The starting design is a 70-residue minibinder that rests a loop, its third helix and its C-terminus against the target, a pyridoxamine 5'-phosphate oxidase N-terminal domain-containing protein. Every structure and effect on binding described here is computed, not measured.

Target sequence: MASSLNDAGRALVDGPNFATIATINPDGSPQTSVVWVARDGADLLFSTVVGRKKDRNLRRDPRVSVSIFDIAQPYSYIEVRGEVTLTEEGGRELINSLSQKYTGADYTADGPEDVRVVVRLTPQRVVGTAA

Starting binder sequence: GLSEKEKKELLDILMQMAKQNYENGELPDANYEGKSYEEIMAIFREKAKAIIAEGLTALQAIRKFMAYFQ

In silico complex, binder last:
């Protein structure tokens, strides 16, 4: 059982795979969503917008579990557990970088009042067949 | 490109993505505040039609439409 990504885990995060992130609702039940993911060294980065359900959940309870499987070989997977930090600085840059990774173009879908948030996960535990 | 039947099927898929994200509380951006469900789905239908009109593969279109829920 690992506390950081290895080469296989980093390849899953860096590849074109989607992540499923689990956050905690006010009643303690889980909420999952399918999201884009990037890596910054040892950390996973996700993008959200102030006021979305995952933003509200994470501000109250920063614990997450993130599942990533290889879209080409779905038995190759990781689950990353930890707590996140949320910052607004760099949010536009991150969503553009993620959009380039997944669509090949900068991100254009935000409304004029949307405030982008960088969700940073430093892994505390990594499990799965690529851990 | 995609046939008209394939475009219709793709539109259905993209609209299910919008419905699921709405039902899961993942459409919280300011552009949709105060709008009814029907108004929001109409907005996403136009966005989906625009993406389908770009001549992308189905996977490319799904990936691009998924951007609205990031």
């Amino acid at each position: 059982m690992a506390s950081s990504l290895n080469d296989a885990g980093r390849a899953l995060v860096d590849g074109p795979n989607f992540a499923t992130i689990a956050t905690i609702n006010p009643d303690g039940s889980p909420q999952t969503s399918v999201v884009w993911v990037a890596r910054d060294g040892a950390d996973l980065l996700f993008s959200t917008v102030v006021g979305r359900k995952k933003d509200r959940n994470l501000r109250r309870d920063p614990r997450v579990s993130v599942s990533i499987f290889d879209i080409a070989q779905p038995y190759s997977y990781i689950e990353v557990r930890g707590e996140v930090t949320l910052t607004e600085e760099g949010g536009r840059e991150l969503i553009n970088s993620l959009s380039q990774k997944y669509t090949g173009a900068d991100y254009t879908a935000d409304g004029p009042e949307d405030v982008r948030v960088v969700v940073r996960l430093t892994p505390q535990r990594v499990v799965g067949t690529a851990a | 490109g995609l046939s008209e039947k394939e475009k219709k099927e793709l539109l259905d898929i993209l609209m299910q993505m919008a419905k699921q994200n709405y039902e899961n509380g993942e459409l919280p951006d300011a552009n949709y505040e105060g709008k009814s469900y029907e108004e929001i789905m109409a907005i996403f239908r136009e966005k989906a039609k625009a993406i389908i009109a770009e001549g992308l593969t189905a996977l490319q279109a799904i990936r691009k439409f998924m951007a609205y829920f990031q």

In the binder's loop, Gly25 and Glu26 engage target Lys53 and Lys54, and Pro28 lies against target Arg52. The third helix covers target Phe18, Val34, Trp36 and Ala109, while the terminal Gln70 hydrogen-bonds through its backbone to target Arg52 and Arg116.

Round 1 tests Asn31Leu in the binder's loop, where the asparagine grazes target Asp110, Gly111, Pro112 and Asp114. Predicted binding is essentially unchanged, so Asn31 stays. Leucine finds no lasting contact with this acidic stretch.

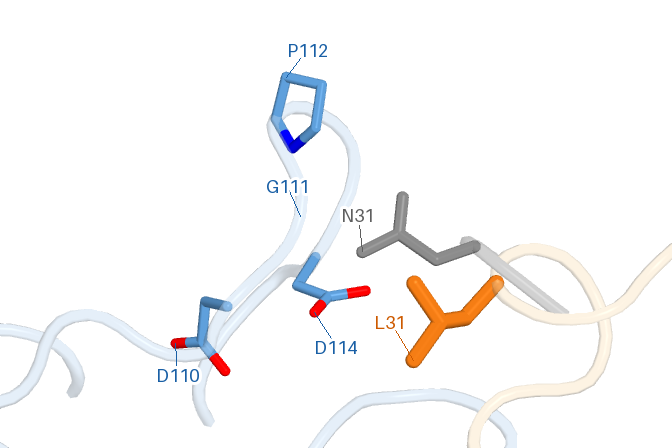
Asn31Leu beside target Asp110, Gly111, Pro112 and Asp114, with the old side chain gray, the new one orange and target residues blue. These views use one predicted model apiece and draw its polar contacts as dashes; the text counts only contacts that most of the models share.

Round 2 makes Asp29Leu at a loop position with no stable target contact. Computed binding holds level, and the mutation is dropped. Leucine does not engage the target either, suggesting that hydrophobicity alone adds little here.

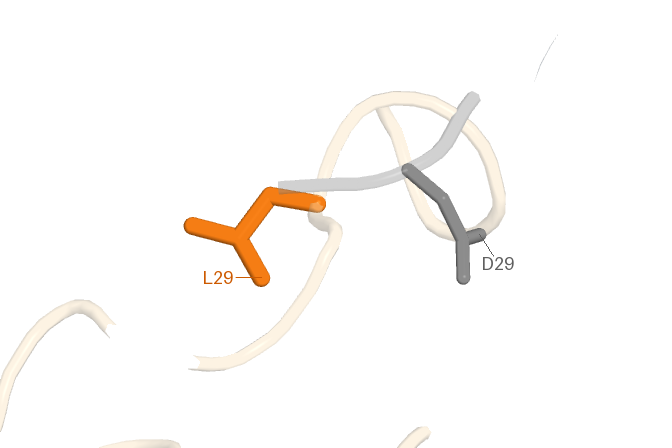
Asp29Leu, with the old binder laid onto the new pose and no target residue near enough to draw.

Round 3 changes the same unengaged aspartate with Asp29Pro. Predicted binding is improved, making this the best design so far. Proline sits against target Gly51, and binder Gln70 gains a hydrogen bond to the target Val34 backbone. The ring probably stiffens the loop while fitting closely against a residue that has no side chain.

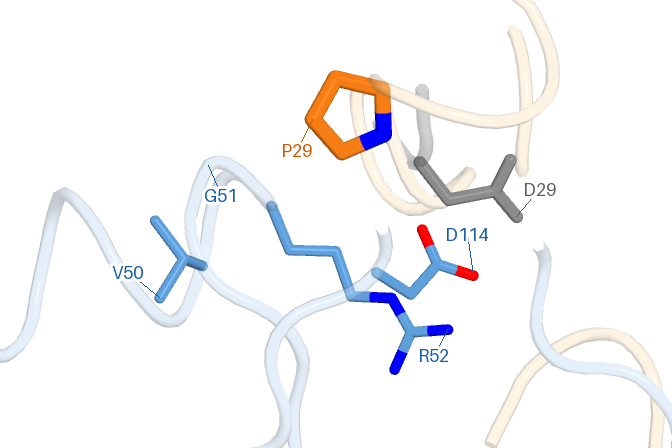
Asp29Pro with target Val50, Gly51, Arg52 and Asp114.

Round 4 tries Ala67Gln in the third helix, where alanine touches target Trp36 and its backbone hydrogen-bonds to target Tyr107. Predicted binding is about the same, and Ala67 remains. Glutamine keeps these contacts and adds packing against target Tyr107 and Ala109, but binder Gln70 loses its bond to target Val34, perhaps offsetting the gains.

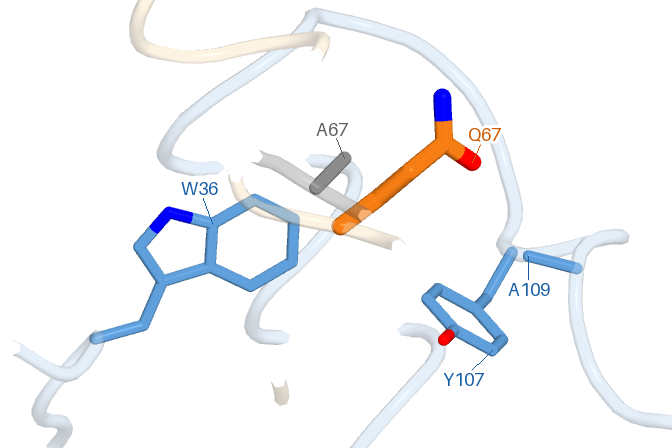
Ala67Gln with target Trp36, Tyr107 and Ala109.

Round 5, Pro29Met, replaces the ring lying on target Gly51. Computed binding goes down, so proline stays. Methionine has no settled partner, and binder Asn24 and Ala30 lose contact with target Gln31 and Glu113, respectively, consistent with a looser loop.

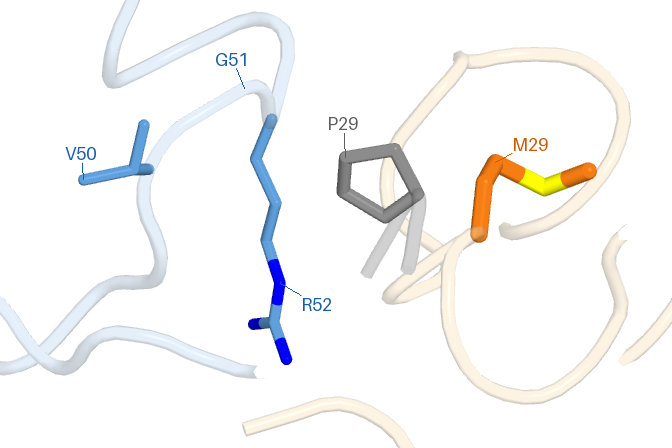
Pro29Met with target Val50, Gly51 and Arg52.

Round 6 applies Pro28Tyr to the neighboring proline, which leans on target Arg52. The mutation is computed to be unfavorable and is discarded. Tyrosine contacts target Gly51 while binder Pro29 loses that contact, so the larger ring may displace its neighbor.

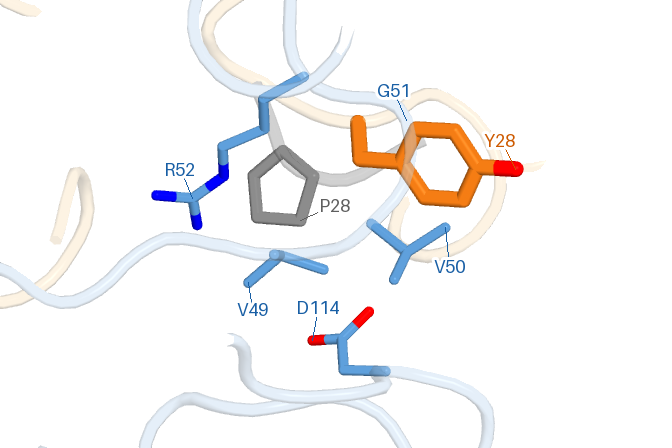
Pro28Tyr with target Val49, Val50, Gly51, Arg52 and Asp114.

Round 7 makes Gln70Phe at the C-terminus, where glutamine touches target Val35 and Trp36 and hydrogen-bonds to the backbone of target Val34 and Trp36. Computed binding goes up, and Phe70 joins Pro29 in the best design so far. The ring trades those hydrogen bonds for packing across target Val34, Val35 and Trp36, and its backbone still holds target Arg52 and Arg116. A nonpolar ring plausibly suits this hydrophobic patch.

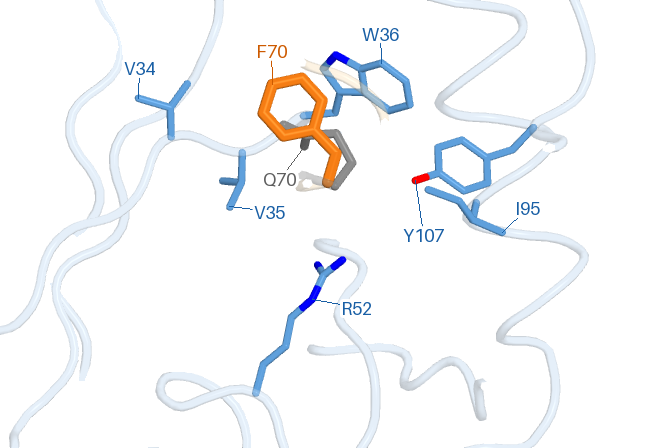
Gln70Phe with target Val34, Val35, Trp36, Arg52, Ile95 and Tyr107.

Round 8, Phe70Tyr, adds a hydroxyl to the ring on that patch. Predicted binding is reduced, and Phe70 is retained. Tyrosine keeps target Trp36 but leaves both valines, and the third helix loses packing on target Phe18 and Trp36. The hydroxyl may be hard to accommodate at the tip of a rigid ring.

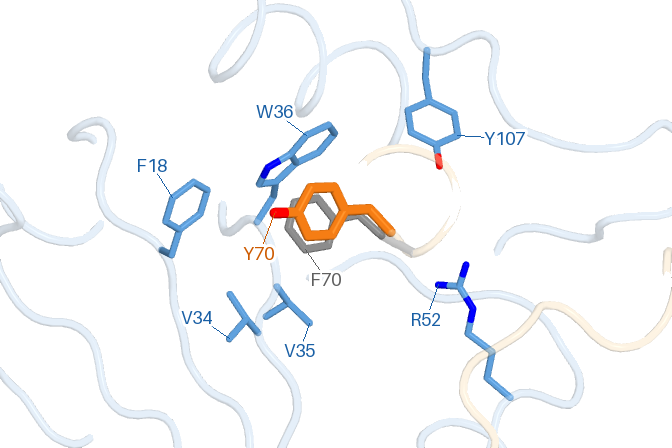
Phe70Tyr with target Phe18, Val34, Val35, Trp36, Arg52 and Tyr107.

Round 9 returns to the proline on target Gly51 with Pro29Ile. Computed binding falls sharply, and the mutation is rejected. Isoleucine makes no persistent contact, and binder Pro28 leaves target Val49 and Asp114, although binder Asn31 gains hydrogen bonds. A branched side chain apparently cannot substitute for proline's backbone constraint.

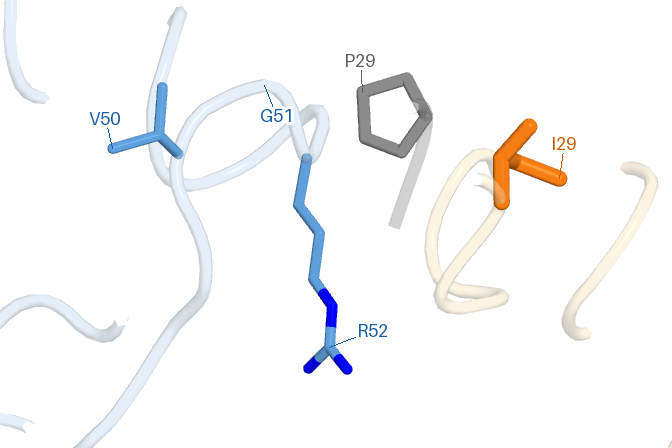
Pro29Ile with target Val50, Gly51 and Arg52.

Round 10 retests Pro29Met at the contact with target Gly51, now with Phe70 present. Predicted binding is again reduced, leaving Pro29 in place. Methionine still does not settle on the target, supporting a specific role for proline's shape.

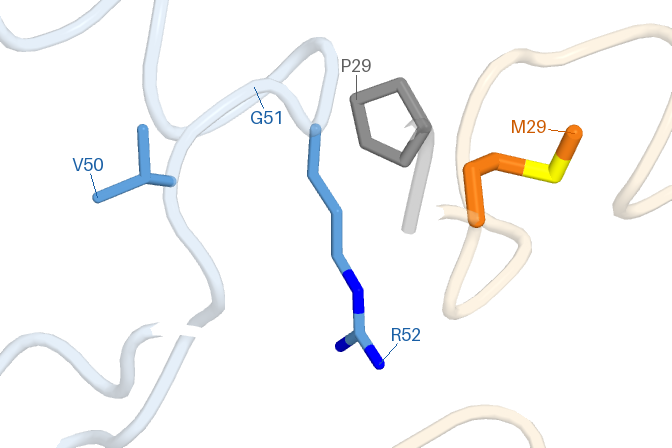
Pro29Met near target Val50, Gly51 and Arg52.

Round 11 makes Asn31Gln, lengthening a residue that now touches target Gly111 and hydrogen-bonds to target Asp114. The mutation is computed to be favorable and is carried forward with Pro29 and Phe70. Glutamine preserves those contacts, lies against target Asp114 and hydrogen-bonds to the target Ala109 backbone; binder Pro29 also reaches target Val50. The extra methylene likely extends the reach of the amide, a group leucine lacks.

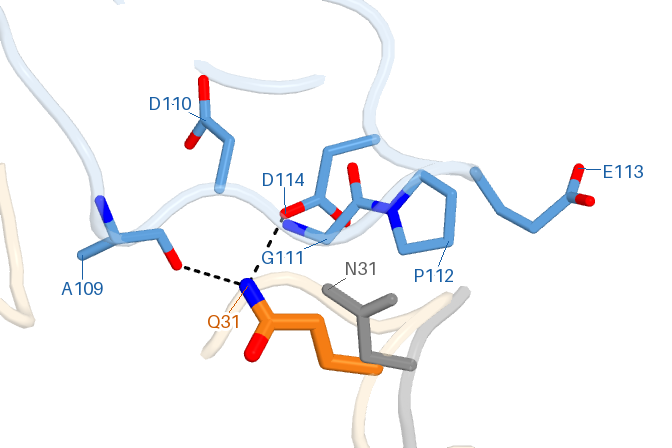
Asn31Gln with the target loop from Ala109 to Asp114.

Round 12 tests Leu27Gln, at a loop leucine that only brushes target Arg52. Predicted binding is greatly reduced, so Leu27 stays. Glutamine has no stable contact, the binder shifts, and its Asn24 and Glu26 lose interactions with the target. Leucine may support the loop's shape from within the binder.

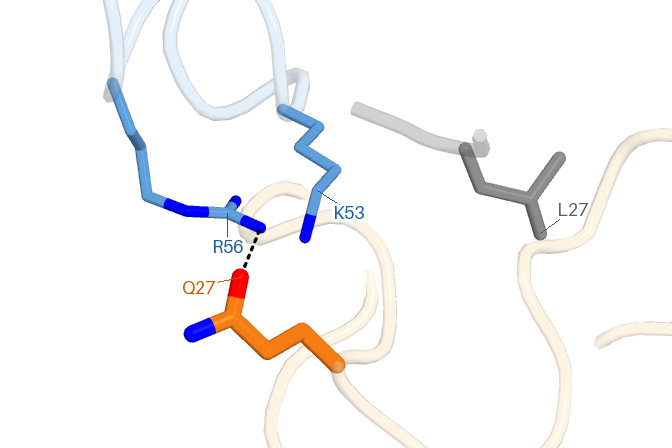
Leu27Gln with target Lys53 and Arg56, the old binder laid onto the new pose.

Round 13 makes Phe69Gln in the third helix, where phenylalanine meets target Arg52 only through a backbone hydrogen bond. Computed binding drops steeply, and Phe69 is kept. The variant cannot be placed reliably on the target, so its contacts are unknown. One possibility is that the ring stabilizes the binder's own fold.

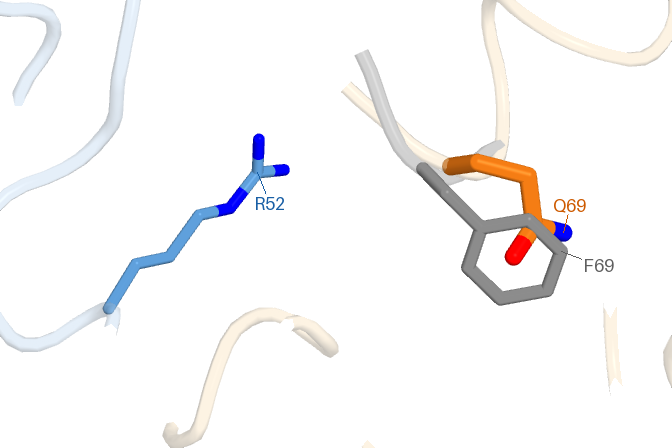
Phe69Gln with target Arg52.

Round 14, Phe70Gln, reverts the residue covering target Val34, Val35 and Trp36. Predicted binding is roughly unchanged, and the best design so far keeps Phe70. Glutamine restores its hydrogen bonds to the target backbone, which may compensate for lost packing. The advantage in round 7 may depend on context, since the binder now carries Gln31.

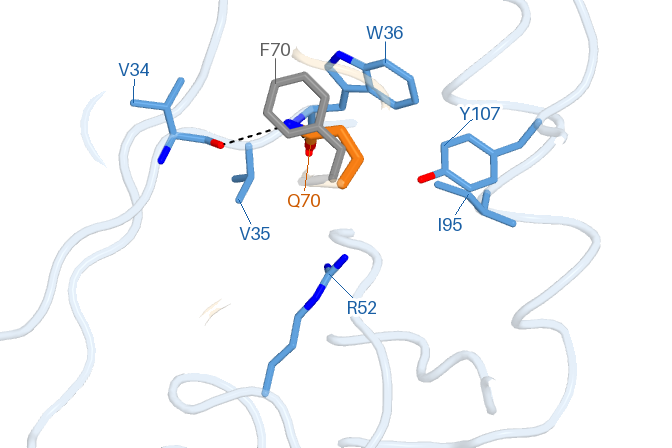
Phe70Gln with target Val34, Val35, Trp36, Arg52, Ile95 and Tyr107.

Round 15 repeats Ala67Gln, with alanine still contacting target Trp36 and Tyr107. The mutation is computed to be neutral and is not adopted. Glutamine makes the same contacts, suggesting that alanine already supplies what this spot needs.

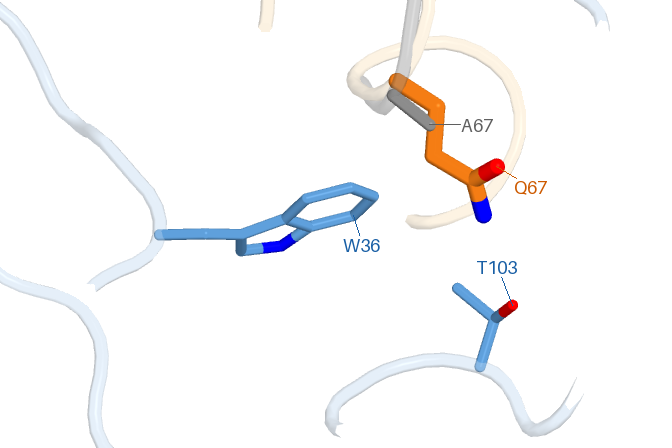
Ala67Gln with target Trp36 and Thr103.

Round 16 tries Glu26Asp. This loop glutamate forms a salt bridge with target Lys54, lies against it and bonds to its backbone, and also hydrogen-bonds to target Gln31 and Arg52. Predicted binding is strongly reduced, so Glu26 remains. Aspartate keeps the salt bridge and gains contacts with target Arg52 and Lys53, but loses the bond to target Gln31 and the packing on Lys54. Reach appears to matter as well as charge.

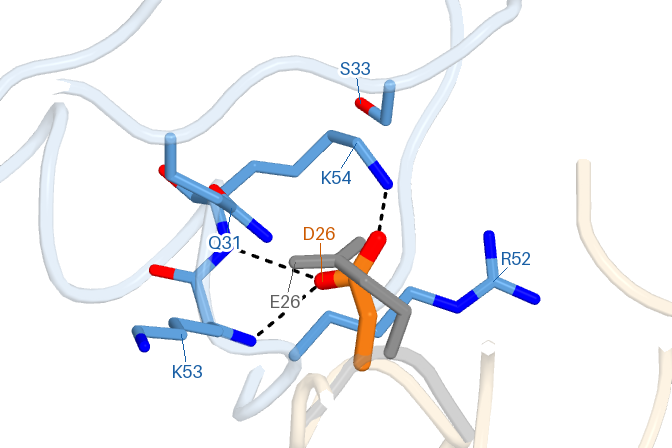
Glu26Asp with target Gln31, Ser33, Arg52, Lys53 and Lys54.

Round 17 applies Leu27Phe to the leucine skimming target Arg52. It is computed to be highly unfavorable and is set aside. Phenylalanine touches that arginine just as lightly, so the contacts do not explain the loss. Together with Leu27Gln, this suggests that the loop needs both leucine's shape and its hydrophobicity.

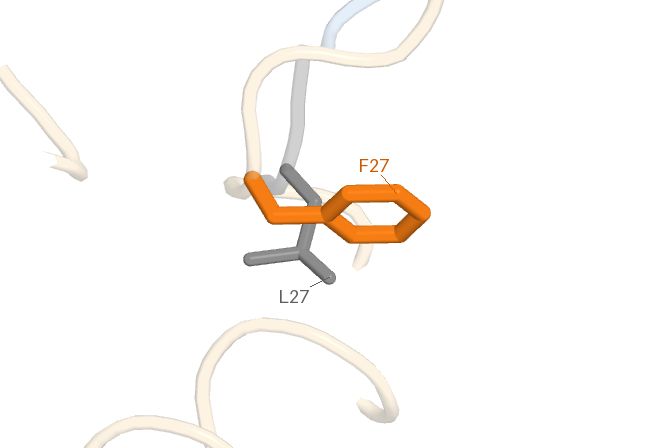
Leu27Phe, with no target residue near enough to draw.

Round 18 makes Gly25Tyr, where the loop glycine shares a backbone-to-backbone hydrogen bond with target Lys53. Computed binding goes down markedly, and Gly25 stays. Tyrosine keeps that bond and rests on the lysine, but binder Asn24 loses target Gln31 and binder Glu26 loses part of its hold on target Lys54. Glycine probably permits a turn that positions both neighbors.

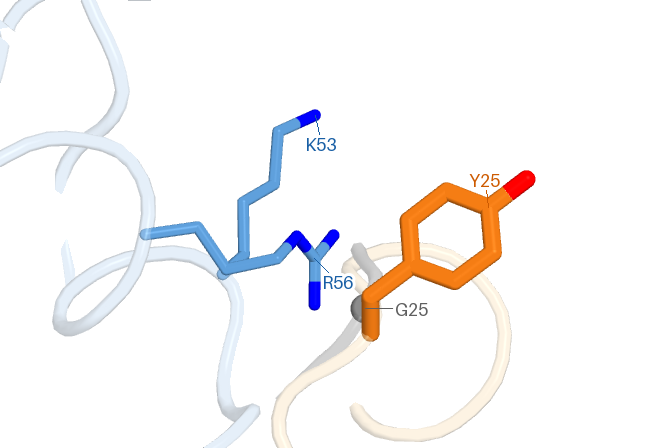
Gly25Tyr with target Lys53 and Arg56.

The best design overall comes from round 11 and carries Asp29Pro, Asn31Gln and Gln70Phe. Its predicted binding is much improved over the start, and its interface is modelled with confidence.

Final binder sequence: GLSEKEKKELLDILMQMAKQNYENGELPPAQYEGKSYEEIMAIFREKAKAIIAEGLTALQAIRKFMAYFF

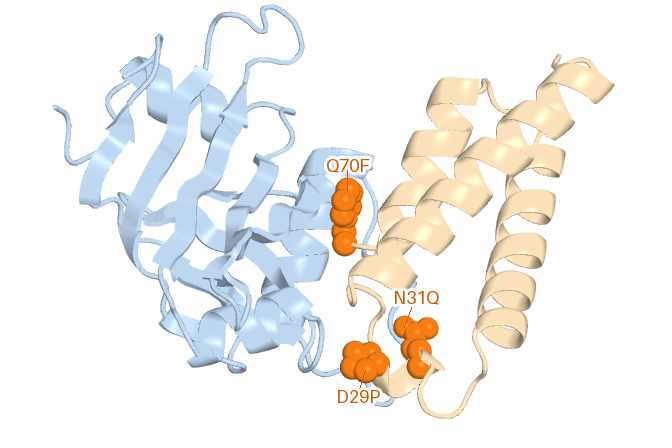
The final complex, with the target pale blue, the binder pale orange and the side chains that differ from the start as orange spheres.

Against this target, the predictions favor a precisely shaped binder loop along target residues 49 to 54. That means glycine at 25, the full length of glutamate at 26 for target Lys54 and Gln31, leucine at 27, and prolines at 28 and 29 against target Val49, Val50 and Gly51. At binder position 31 they favor glutamine, whose amide reaches the target loop between Ala109 and Asp114.

Binder Met66, Ala67 and residue 70 cover the hydrophobic patch at target Val34 to Trp36. Alanine suffices at 67, and phenylalanine suits 70, though glutamine does about as well there in the final background. The predictions argue against tyrosine at 25, 28 or 70, shortening Glu26, or replacing Pro29. They also favor keeping Leu27 and Phe69, whose side chains hardly meet the target but may hold the binder in shape.